# Side-chain swaps in a minibinder against an Arm DNA-binding domain-containing protein

The target was an Arm DNA-binding domain-containing protein from Flavobacteriaceae.

Target sequence: MQTNSTFSVLFFTRKPRGKSKNHSVYARVTINGKCSEISLKRSVSLNNWDSHKGRALGNNEKARVLNLYLDRVYNKFLDCHKQLIEEGISL

Starting binder: SIFEAIKELLESFRSELKKSGGNSRELLEELDEYYDEFNRLQRKFRRREEEEEEEEGEEEEEEIKAAAIIIAAFLDLLFEDFAAAQ

Predicted starting complex, target first:
């Protein structure tokens, strides 16, 4: 999978512009130092987010559901990137 | 191309939504958001080709690849969720 290029995925939070106390969860896909980001349209309180792991904290249903979704998104990003490399897909 | 793959996903998904009888208004709205982002990305790519701007071409291409991966991934996820709900 690793070649002479880099690929990474980061999940992170941003303070919303509105009045909500919950932070919005985003994903960042980086290829060779260039990135694109998307809102996952999920939220989490800052107290329930592990910024080092990019996952929700806690052994509860809300955290479990969010982390399952993050795992799905992560795996899908890997699969799409793998297809791009393996099939020589270009723009 | 990755643009062709995304276009096929968009068209396939629209077809499946029509077969279901349109019972997912929120899914249609989300699909429209990805369609808008796809069109924006395609215009950015075509404009780059037409103007032959080579100075940062490889870096812009990598940014476009990242965005395209995001669109493709989320179309797949959205379709999986729709199919599971049928």
């Amino acid at each position: 999978m690793q070649t002479n290029s880099t690929f990474s995925v980061l999940f992170f939070t941003r303070k919303p512009r509105g009045k909500s106390k919950n932070h919005s969860v985003y994903a960042r896909v980086t290829i060779n130092g260039k990135c694109s980001e998307i809102s996952l349209k999920r939220s989490v309180s800052l107290n329930n987010w592990d910024s080092h792991k990019g996952r929700a904290l806690g052994n509860n249903e809300k955290a479990r559901v969010l982390n399952l979704y993050l795992d799905r998104v992560y795996n899908k990003f890997l699969d799409c990137h793998k297809q791009l490399i393996e099939e020589g897909i270009s723009l | 191309s990755i643009f062709e793959a995304i276009k096929e996903l968009l068209e396939s998904f629209r077809s499946e939504l029509k077969k279901s009888g349109g019972n997912s208004r929120e899914l249609l709205e989300e699909l429209d958001e990805y369609y808008d982002e796809f069109n924006r990305l395609q215009r950015k790519f075509r404009r780059r080709e037409e103007e032959e701007e080579e100075e940062e071409g490889e870096e812009e291409e990598e940014e476009i690849k990242a965005a395209a991966i995001i669109i493709a991934a989320f179309l797949d996820l959205l379709f999986e969720d729709f199919a599971a709900a049928q």

All structures and binding outcomes here were computed, not measured.

## Step 1: E49L and F74M

Binder Glu49, in helix 2, had no steady target contact, while Phe74, in helix 3, lay against target Ile38, Leu40, Val73 and Phe77. The prediction for these swaps was a probable gain in affinity, and both entered the baseline.

Met74 kept target Leu40 and Phe77, and Leu49 stayed off the interface. Flexible methionine may have fitted this hydrophobic patch more easily, although neither swap was tested alone.

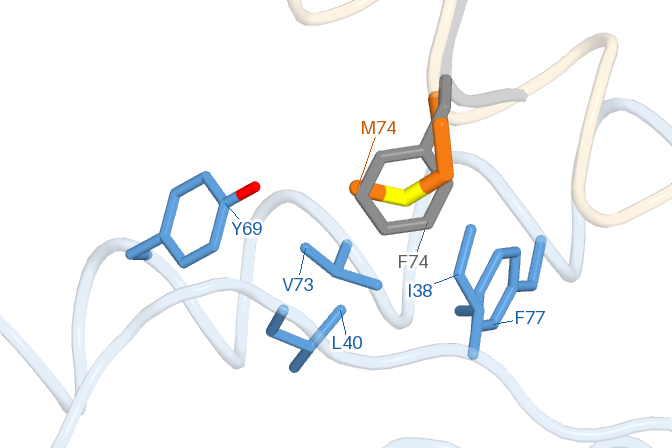
F74M near target Ile38, Leu40, Val73 and Phe77, with the old side chain gray, the new one orange and target residues blue. Each close-up shows one of several predicted models, with close polar atoms joined by dashes; the text counts only contacts that most of the models share.

## Step 2: F45R, A66G and L77E

Binder Phe45, in helix 2, touched target Leu91. In helix 3, Ala66 met target Val29 and Ile31, and Leu77 met Arg72, Val73 and Lys76. Predicted engagement faded with these swaps, so they were dropped.

Arg45 lost contact and Gly66 only grazed the target. Glu77 formed a salt bridge with target Arg72, but binder Glu80 lost its own. The exchanged bridge probably did not repay the lost hydrophobic packing.

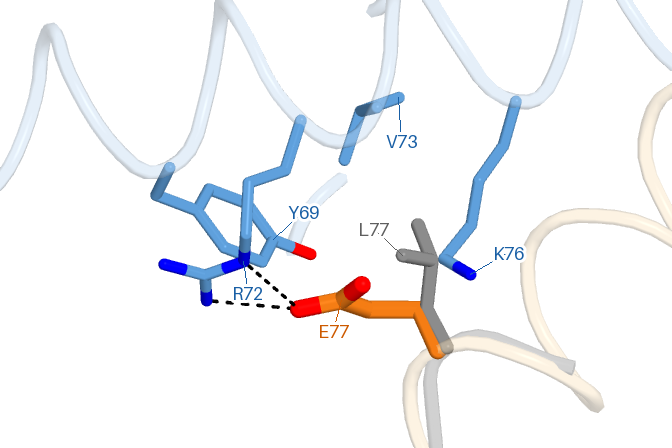
L77E near target Tyr69, Arg72, Val73 and Lys76.

## Step 3: E30Y and E61L

Binder Glu30, in helix 2, brushed target Lys41, and Glu61, in helix 3, rested on target Leu91. Built from the baseline, this variant was the weaker predicted binder and was discarded.

Tyr30 leaned on target Lys41 and Leu61 still met Leu91, so the contacts did not explain the decline.

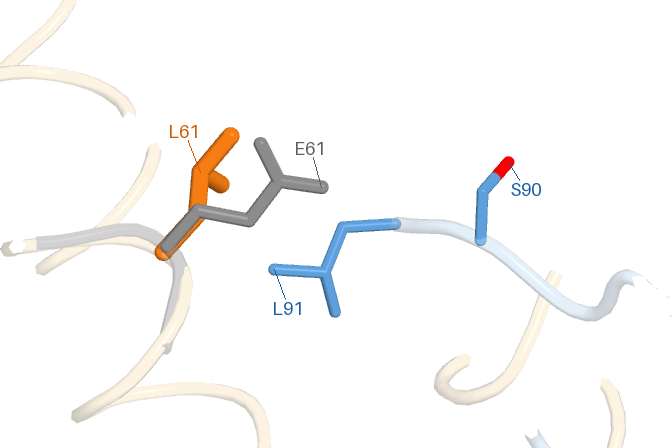
E61L near target Ser90 and Leu91.

## Step 4: E30N and I69V

Binder Glu30 lay at the edge of target Lys41, while Ile69, in helix 3, covered target Phe77, His81 and Leu84. With these swaps, the modelled grip was about the same, and the baseline stood.

Asn30 hydrogen-bonded to target Lys41. The shorter Val69 kept target His81 and exchanged Phe77 and Leu84 for Ile85, so gains and losses may have cancelled.

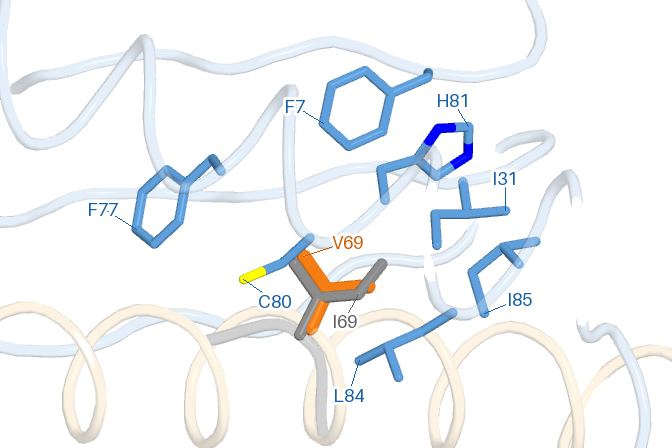
I69V near target Phe77, His81, Leu84 and Ile85.

## Step 5: L77P and E80Q

Binder Leu77 sat against target Arg72, Val73 and Lys76, and Glu80, also in helix 3, formed salt bridges with that arginine and lysine. The prediction was a probable loss in affinity, and neither swap was kept.

Pro77 only skimmed target Arg72, and Gln80 held no steady contact. Proline tends to disrupt helices and glutamine lacks the charge, so either could have contributed.

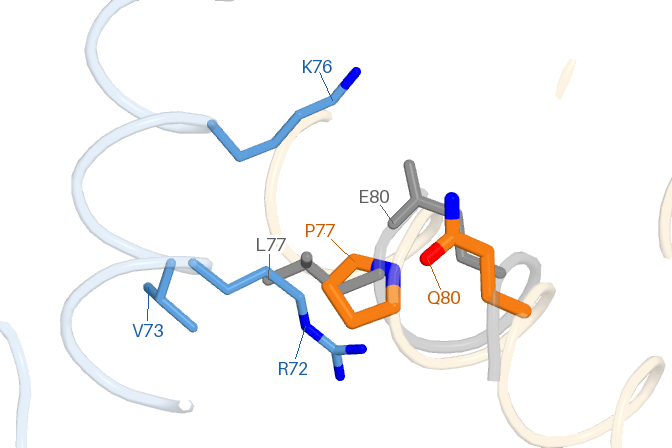
L77P and E80Q near target Arg72, Val73 and Lys76.

## Step 6: I2N, F45M and L77W

Binder Ile2, in helix 1, grazed target Leu84 and Leu91. Phe45 also touched Leu91, and Leu77 lay on the target helix bearing Val73. Predicted engagement fell sharply, and the swaps were dropped.

The variant could not be placed reliably on the target. Tryptophan may have been too bulky at position 77, but no contacts were available to apportion the loss.

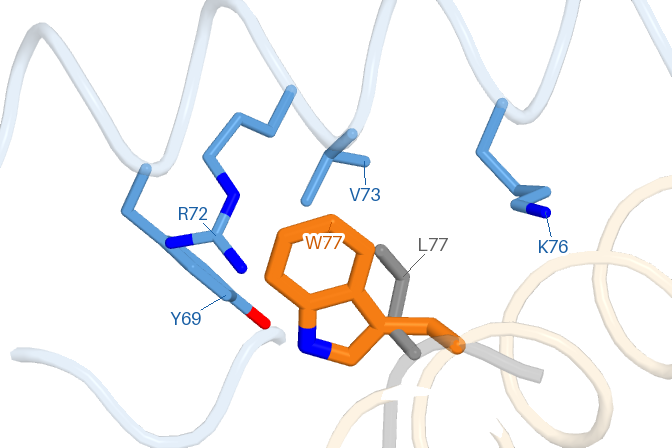
L77W near target Tyr69, Arg72, Val73 and Lys76.

## Step 7: I2M, E62N and K65M

Binder Ile2 made only glancing contacts. In helix 3, Glu62 touched target Ile31 and Lys34 and hydrogen-bonded to Asn32, while Lys65 lay on target Leu84 and Leu91. This variant was the stronger predicted binder and became the baseline.

Met2 settled on target Leu84, with a backbone hydrogen bond to Ser90. Asn62 kept target Ile31 and Lys34, and Met65 spanned Ile31 and Leu84. Uncharged methionines plausibly suited this nonpolar surface, though the individual contributions were not separated.

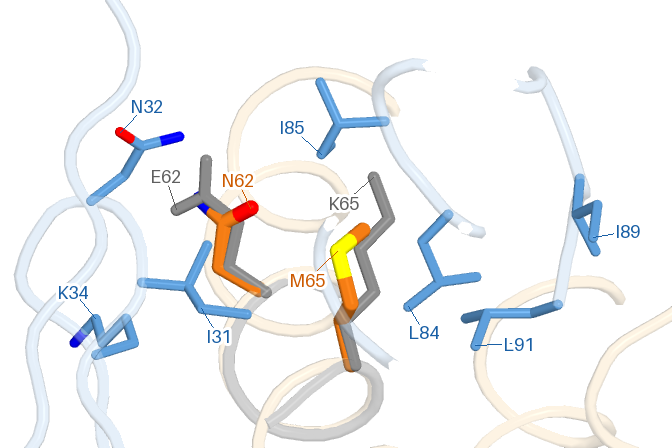
E62N and K65M near target Ile31, Asn32, Lys34 and Leu84.

## Step 8: R25A, E50R and N62F

Binder Arg25 and Glu50, in helix 2, had no lasting target contacts, while Asn62 touched target Ile31 and Lys34. The modelled grip was about the same with these swaps, and none was retained.

Ala25 and Arg50 remained off the interface, and Phe62 added contact with target Asn32. Position 62 apparently had room for a ring but little use for one.

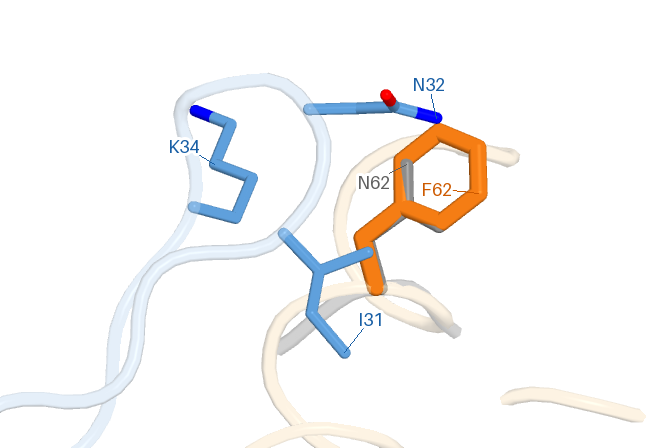
N62F near target Ile31, Asn32 and Lys34.

## Step 9: E59D, A66K and E80D

In binder helix 3, Glu59 formed a salt bridge with target Lys34, Ala66 nestled against Val29, Ile31 and Cys35, and Glu80 paired with Arg72 and Lys76. The prediction was a large loss in affinity, leaving the baseline unchanged.

Asp59 lost its bridge, and Asp80 kept only target Lys76. Lys66 left target Val29 and lay against Lys34, while the binder's N-terminus lost contacts with target Ser90 and Leu91. The shorter acids probably lacked reach, and lysine may have crowded a tight site.

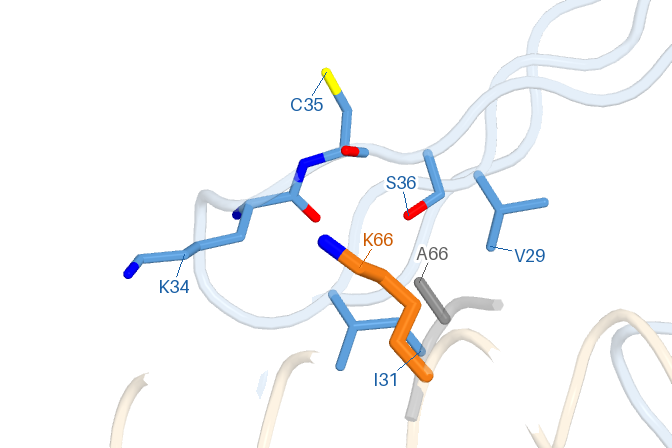
A66K near target Val29, Ile31, Lys34, Cys35 and Ser36.

## Step 10: M2L and E30Q

Binder Met2 rested on target Leu84 and made a backbone hydrogen bond with Ser90, while Glu30 brushed target Lys41. Predicted engagement remained steady, so the baseline stood.

Leu2 preserved both interactions and added target Leu91, and Gln30 stayed marginal. Leucine appeared to be an adequate hydrophobic substitute.

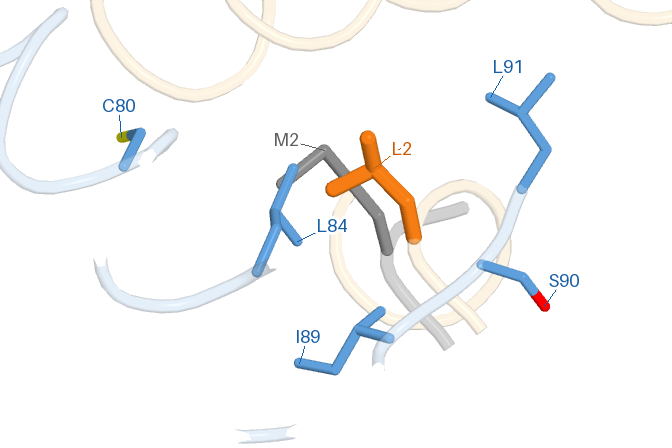
M2L near target Leu84, Ser90 and Leu91.

## Step 11: A73P and L77R

Binder Ala73, in helix 3, lay against target Lys76 and Phe77, a turn away from where binder Leu77 met target Arg72, Val73 and Lys76. This variant was by far the weaker predicted binder and was discarded.

No dependable binding arrangement emerged. Proline may have distorted the helix, and arginine would have brought positive charge to an already basic patch.

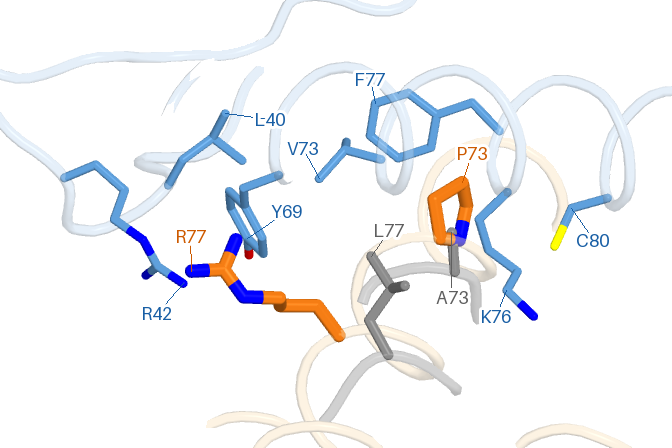
L77R and A73P laid onto the earlier design's pose, near target Val73, Lys76 and Phe77.

## Step 12: M2L and L77Y

Binder Met2 touched target Leu84 and Ser90, and Leu77 touched target Arg72, Val73 and Lys76. With these swaps, the binder was expected to grip about as well as before, and neither was kept.

Leu2 again reached target Leu91. Tyr77 exchanged target Val73 for Tyr69, while binder Met74 picked up Val73, which may have compensated.

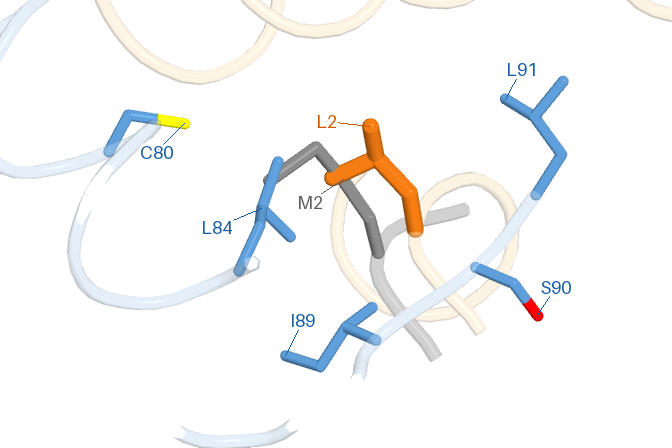
M2L near target Leu84, Ile89, Ser90 and Leu91.

## Step 13: F45V and E63D

Binder Phe45 leaned on target Leu91, and Glu63, in helix 3, skimmed target Lys34, Cys35 and Ser36. The prediction was a probable loss in affinity, and the swaps were dropped.

Val45 still met target Leu91, and Asp63 lost only a faint contact with Ser36. However, binder Ser1 and Met2 lost hydrogen bonds to the target's C-terminal backbone, suggesting that this end of the interface had loosened.

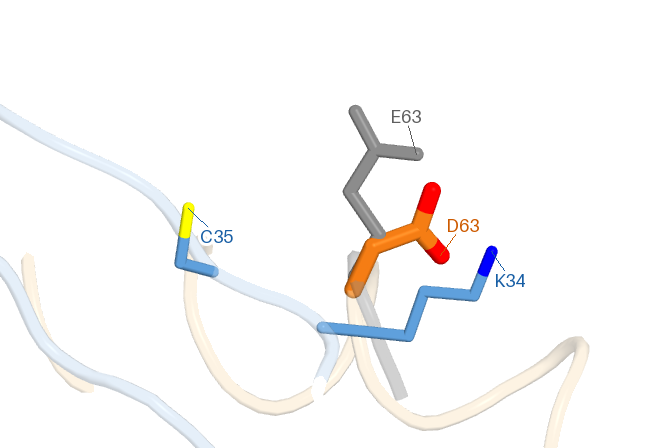
E63D near target Lys34 and Cys35.

## Step 14: F45L, N62F and A73V

Binder Phe45 contacted target Leu91, Asn62 contacted Ile31 and Lys34, and Ala73 contacted Lys76 and Phe77. Predicted engagement faded greatly, and the baseline stood.

Leu45 lost the target, Phe62 added target Asn32 and Leu91, and Val73 added target Cys80. The binder's N-terminal hydrogen bonds to the target disappeared. Since N62F had seemed tolerated in step 8, a branched valine in a close-fitting site was one plausible cause.

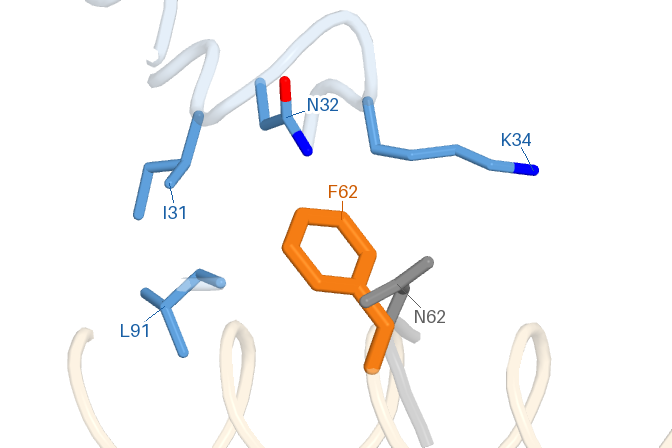
N62F near target Ile31, Asn32, Lys34 and Leu91, with the old binder laid onto the new pose.

## Step 15: E4R, A5R and A68L

Binder Glu4 and Ala5, in helix 1, had no steady target contacts, and Ala68, in helix 3, grazed target Leu91. This variant was the stronger predicted binder, and all its swaps joined the baseline.

Arg5 formed a salt bridge with target Glu87, Leu68 met Ile89, and Arg4 stayed unengaged. Binder Ser1 and Met2 shifted, gaining target Ile89 and Gln83, respectively. Charge pairing and added hydrophobic contact may both have helped.

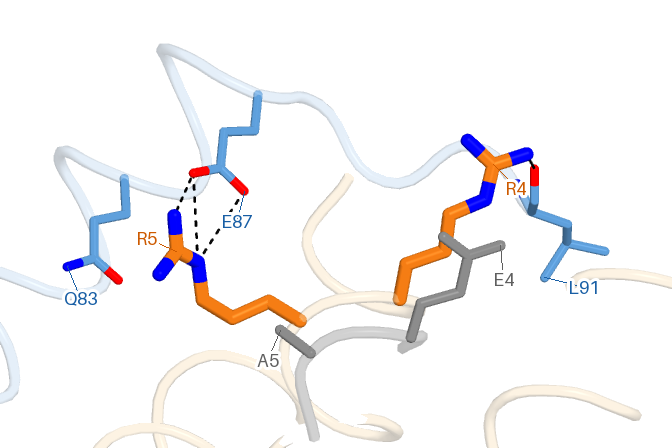
A5R and E4R near target Gln83, Glu87 and Leu91.

## Step 16: F3W, Q42Y and R46D

Binder Phe3, in helix 1, covered target Ile89 and Leu91, while Gln42 and Arg46, in helix 2, also touched Leu91. The modelled grip was about the same, and the swaps were not retained.

All the replacements kept those contacts, and Trp3 hydrogen-bonded to the backbone of target Ile89. Binder Ser1 and Leu68 lost their hold on that residue, possibly offsetting the new bond.

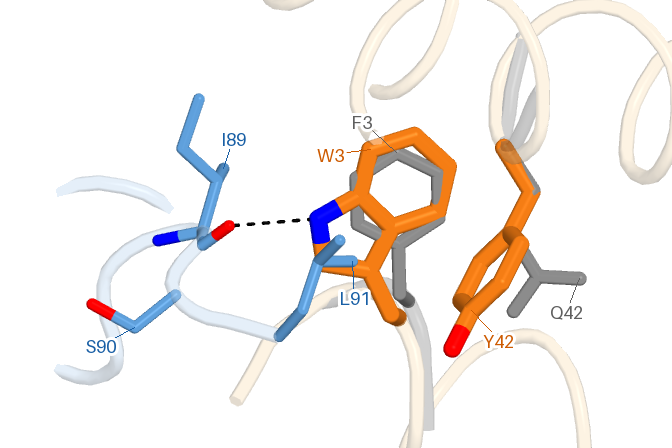
F3W and Q42Y near target Ile89, Ser90 and Leu91.

## Step 17: A66Q and E80P

Binder Ala66 fitted against target Val29, Ile31, Cys35 and Ser36, and Glu80 paired with target Arg72 and Lys76. The prediction was a large loss in affinity, and both swaps were dropped.

Gln66 hydrogen-bonded to target Ser36 and the backbones of Val29 and Lys34, but Pro80 formed no salt bridges and the binder's N-terminus lost contacts. The new bonds probably could not offset lost charge pairing, helix strain or crowding.

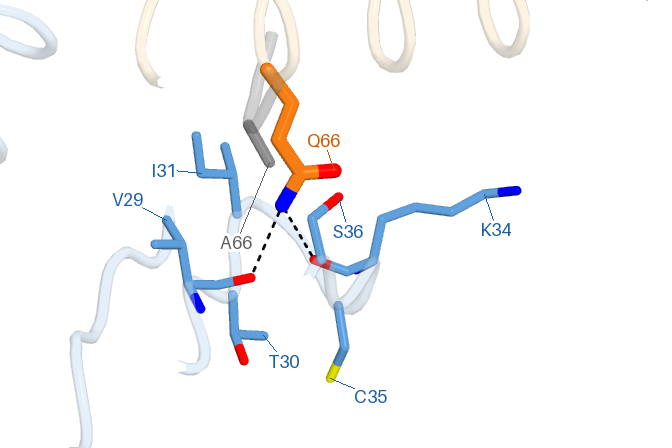
A66Q near target Val29, Ile31, Lys34 and Ser36.

## Step 18: F45L and L77V

Binder Phe45 lay on target Ile89 and Leu91, and Leu77 on target Arg72, Val73 and Lys76. Predicted engagement remained steady, and the baseline was unchanged.

Leu45 kept both contacts. Val77 still touched target Lys76 and made a backbone hydrogen bond with Arg72. Smaller hydrophobic residues apparently sufficed in this combination.

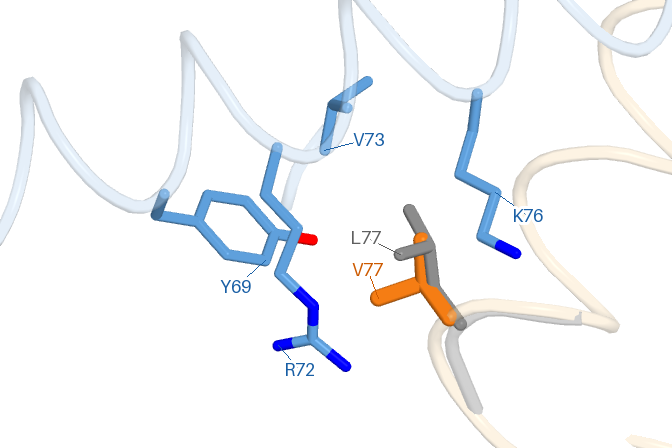
L77V near target Tyr69, Arg72, Val73 and Lys76.

## Final design and target preferences

The best design came from step 15 and carried I2M, E4R, A5R, E49L, E62N, K65M, A68L and F74M. It was predicted to bind far better than the starting design, with a confidently modelled interface.

Final binder: SMFRRIKELLESFRSELKKSGGNSRELLEELDEYYDEFNRLQRKFRRRLEEEEEEEGEEEENEIMAALIIIAAMLDLLFEDFAAAQ

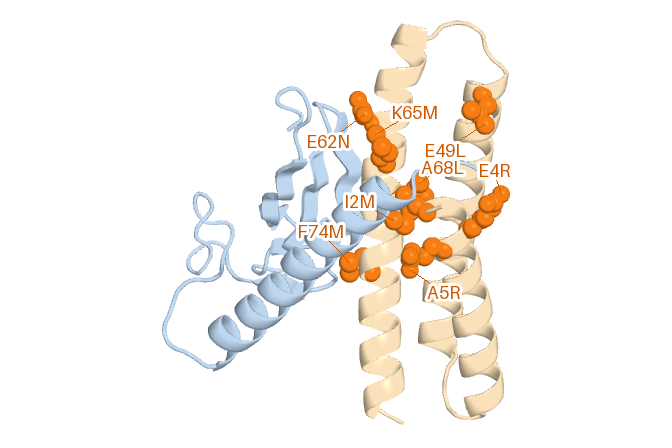
The whole final complex, with the target pale blue, the binder pale orange and side chains that differ from the start as orange spheres.

The predictions favored a hydrophobic face on binder helix 3, with Met65, Ile69, Ile70 and Met74 covering target Val29, Ile31, Ile38, Leu40, Phe77 and Leu84. They also favored alanine at binder positions 66 and 73, and leucine, valine or tyrosine at 77. Nonpolar residues at binder positions 2, 3, 45 and 68 suited target Leu84, Ile89 and Leu91.

Around this core, the predictions favored complementary charges, with binder Glu80 and Asp81 facing the basic patch of target Arg72 and Lys76, and binder Arg5 facing target Glu87.

The changes to avoid, each inferred from combined swaps, were replacing binder Ala66 or Ala73, shortening or neutralizing Glu80, placing a charge or tryptophan at position 77, and introducing proline into helix 3.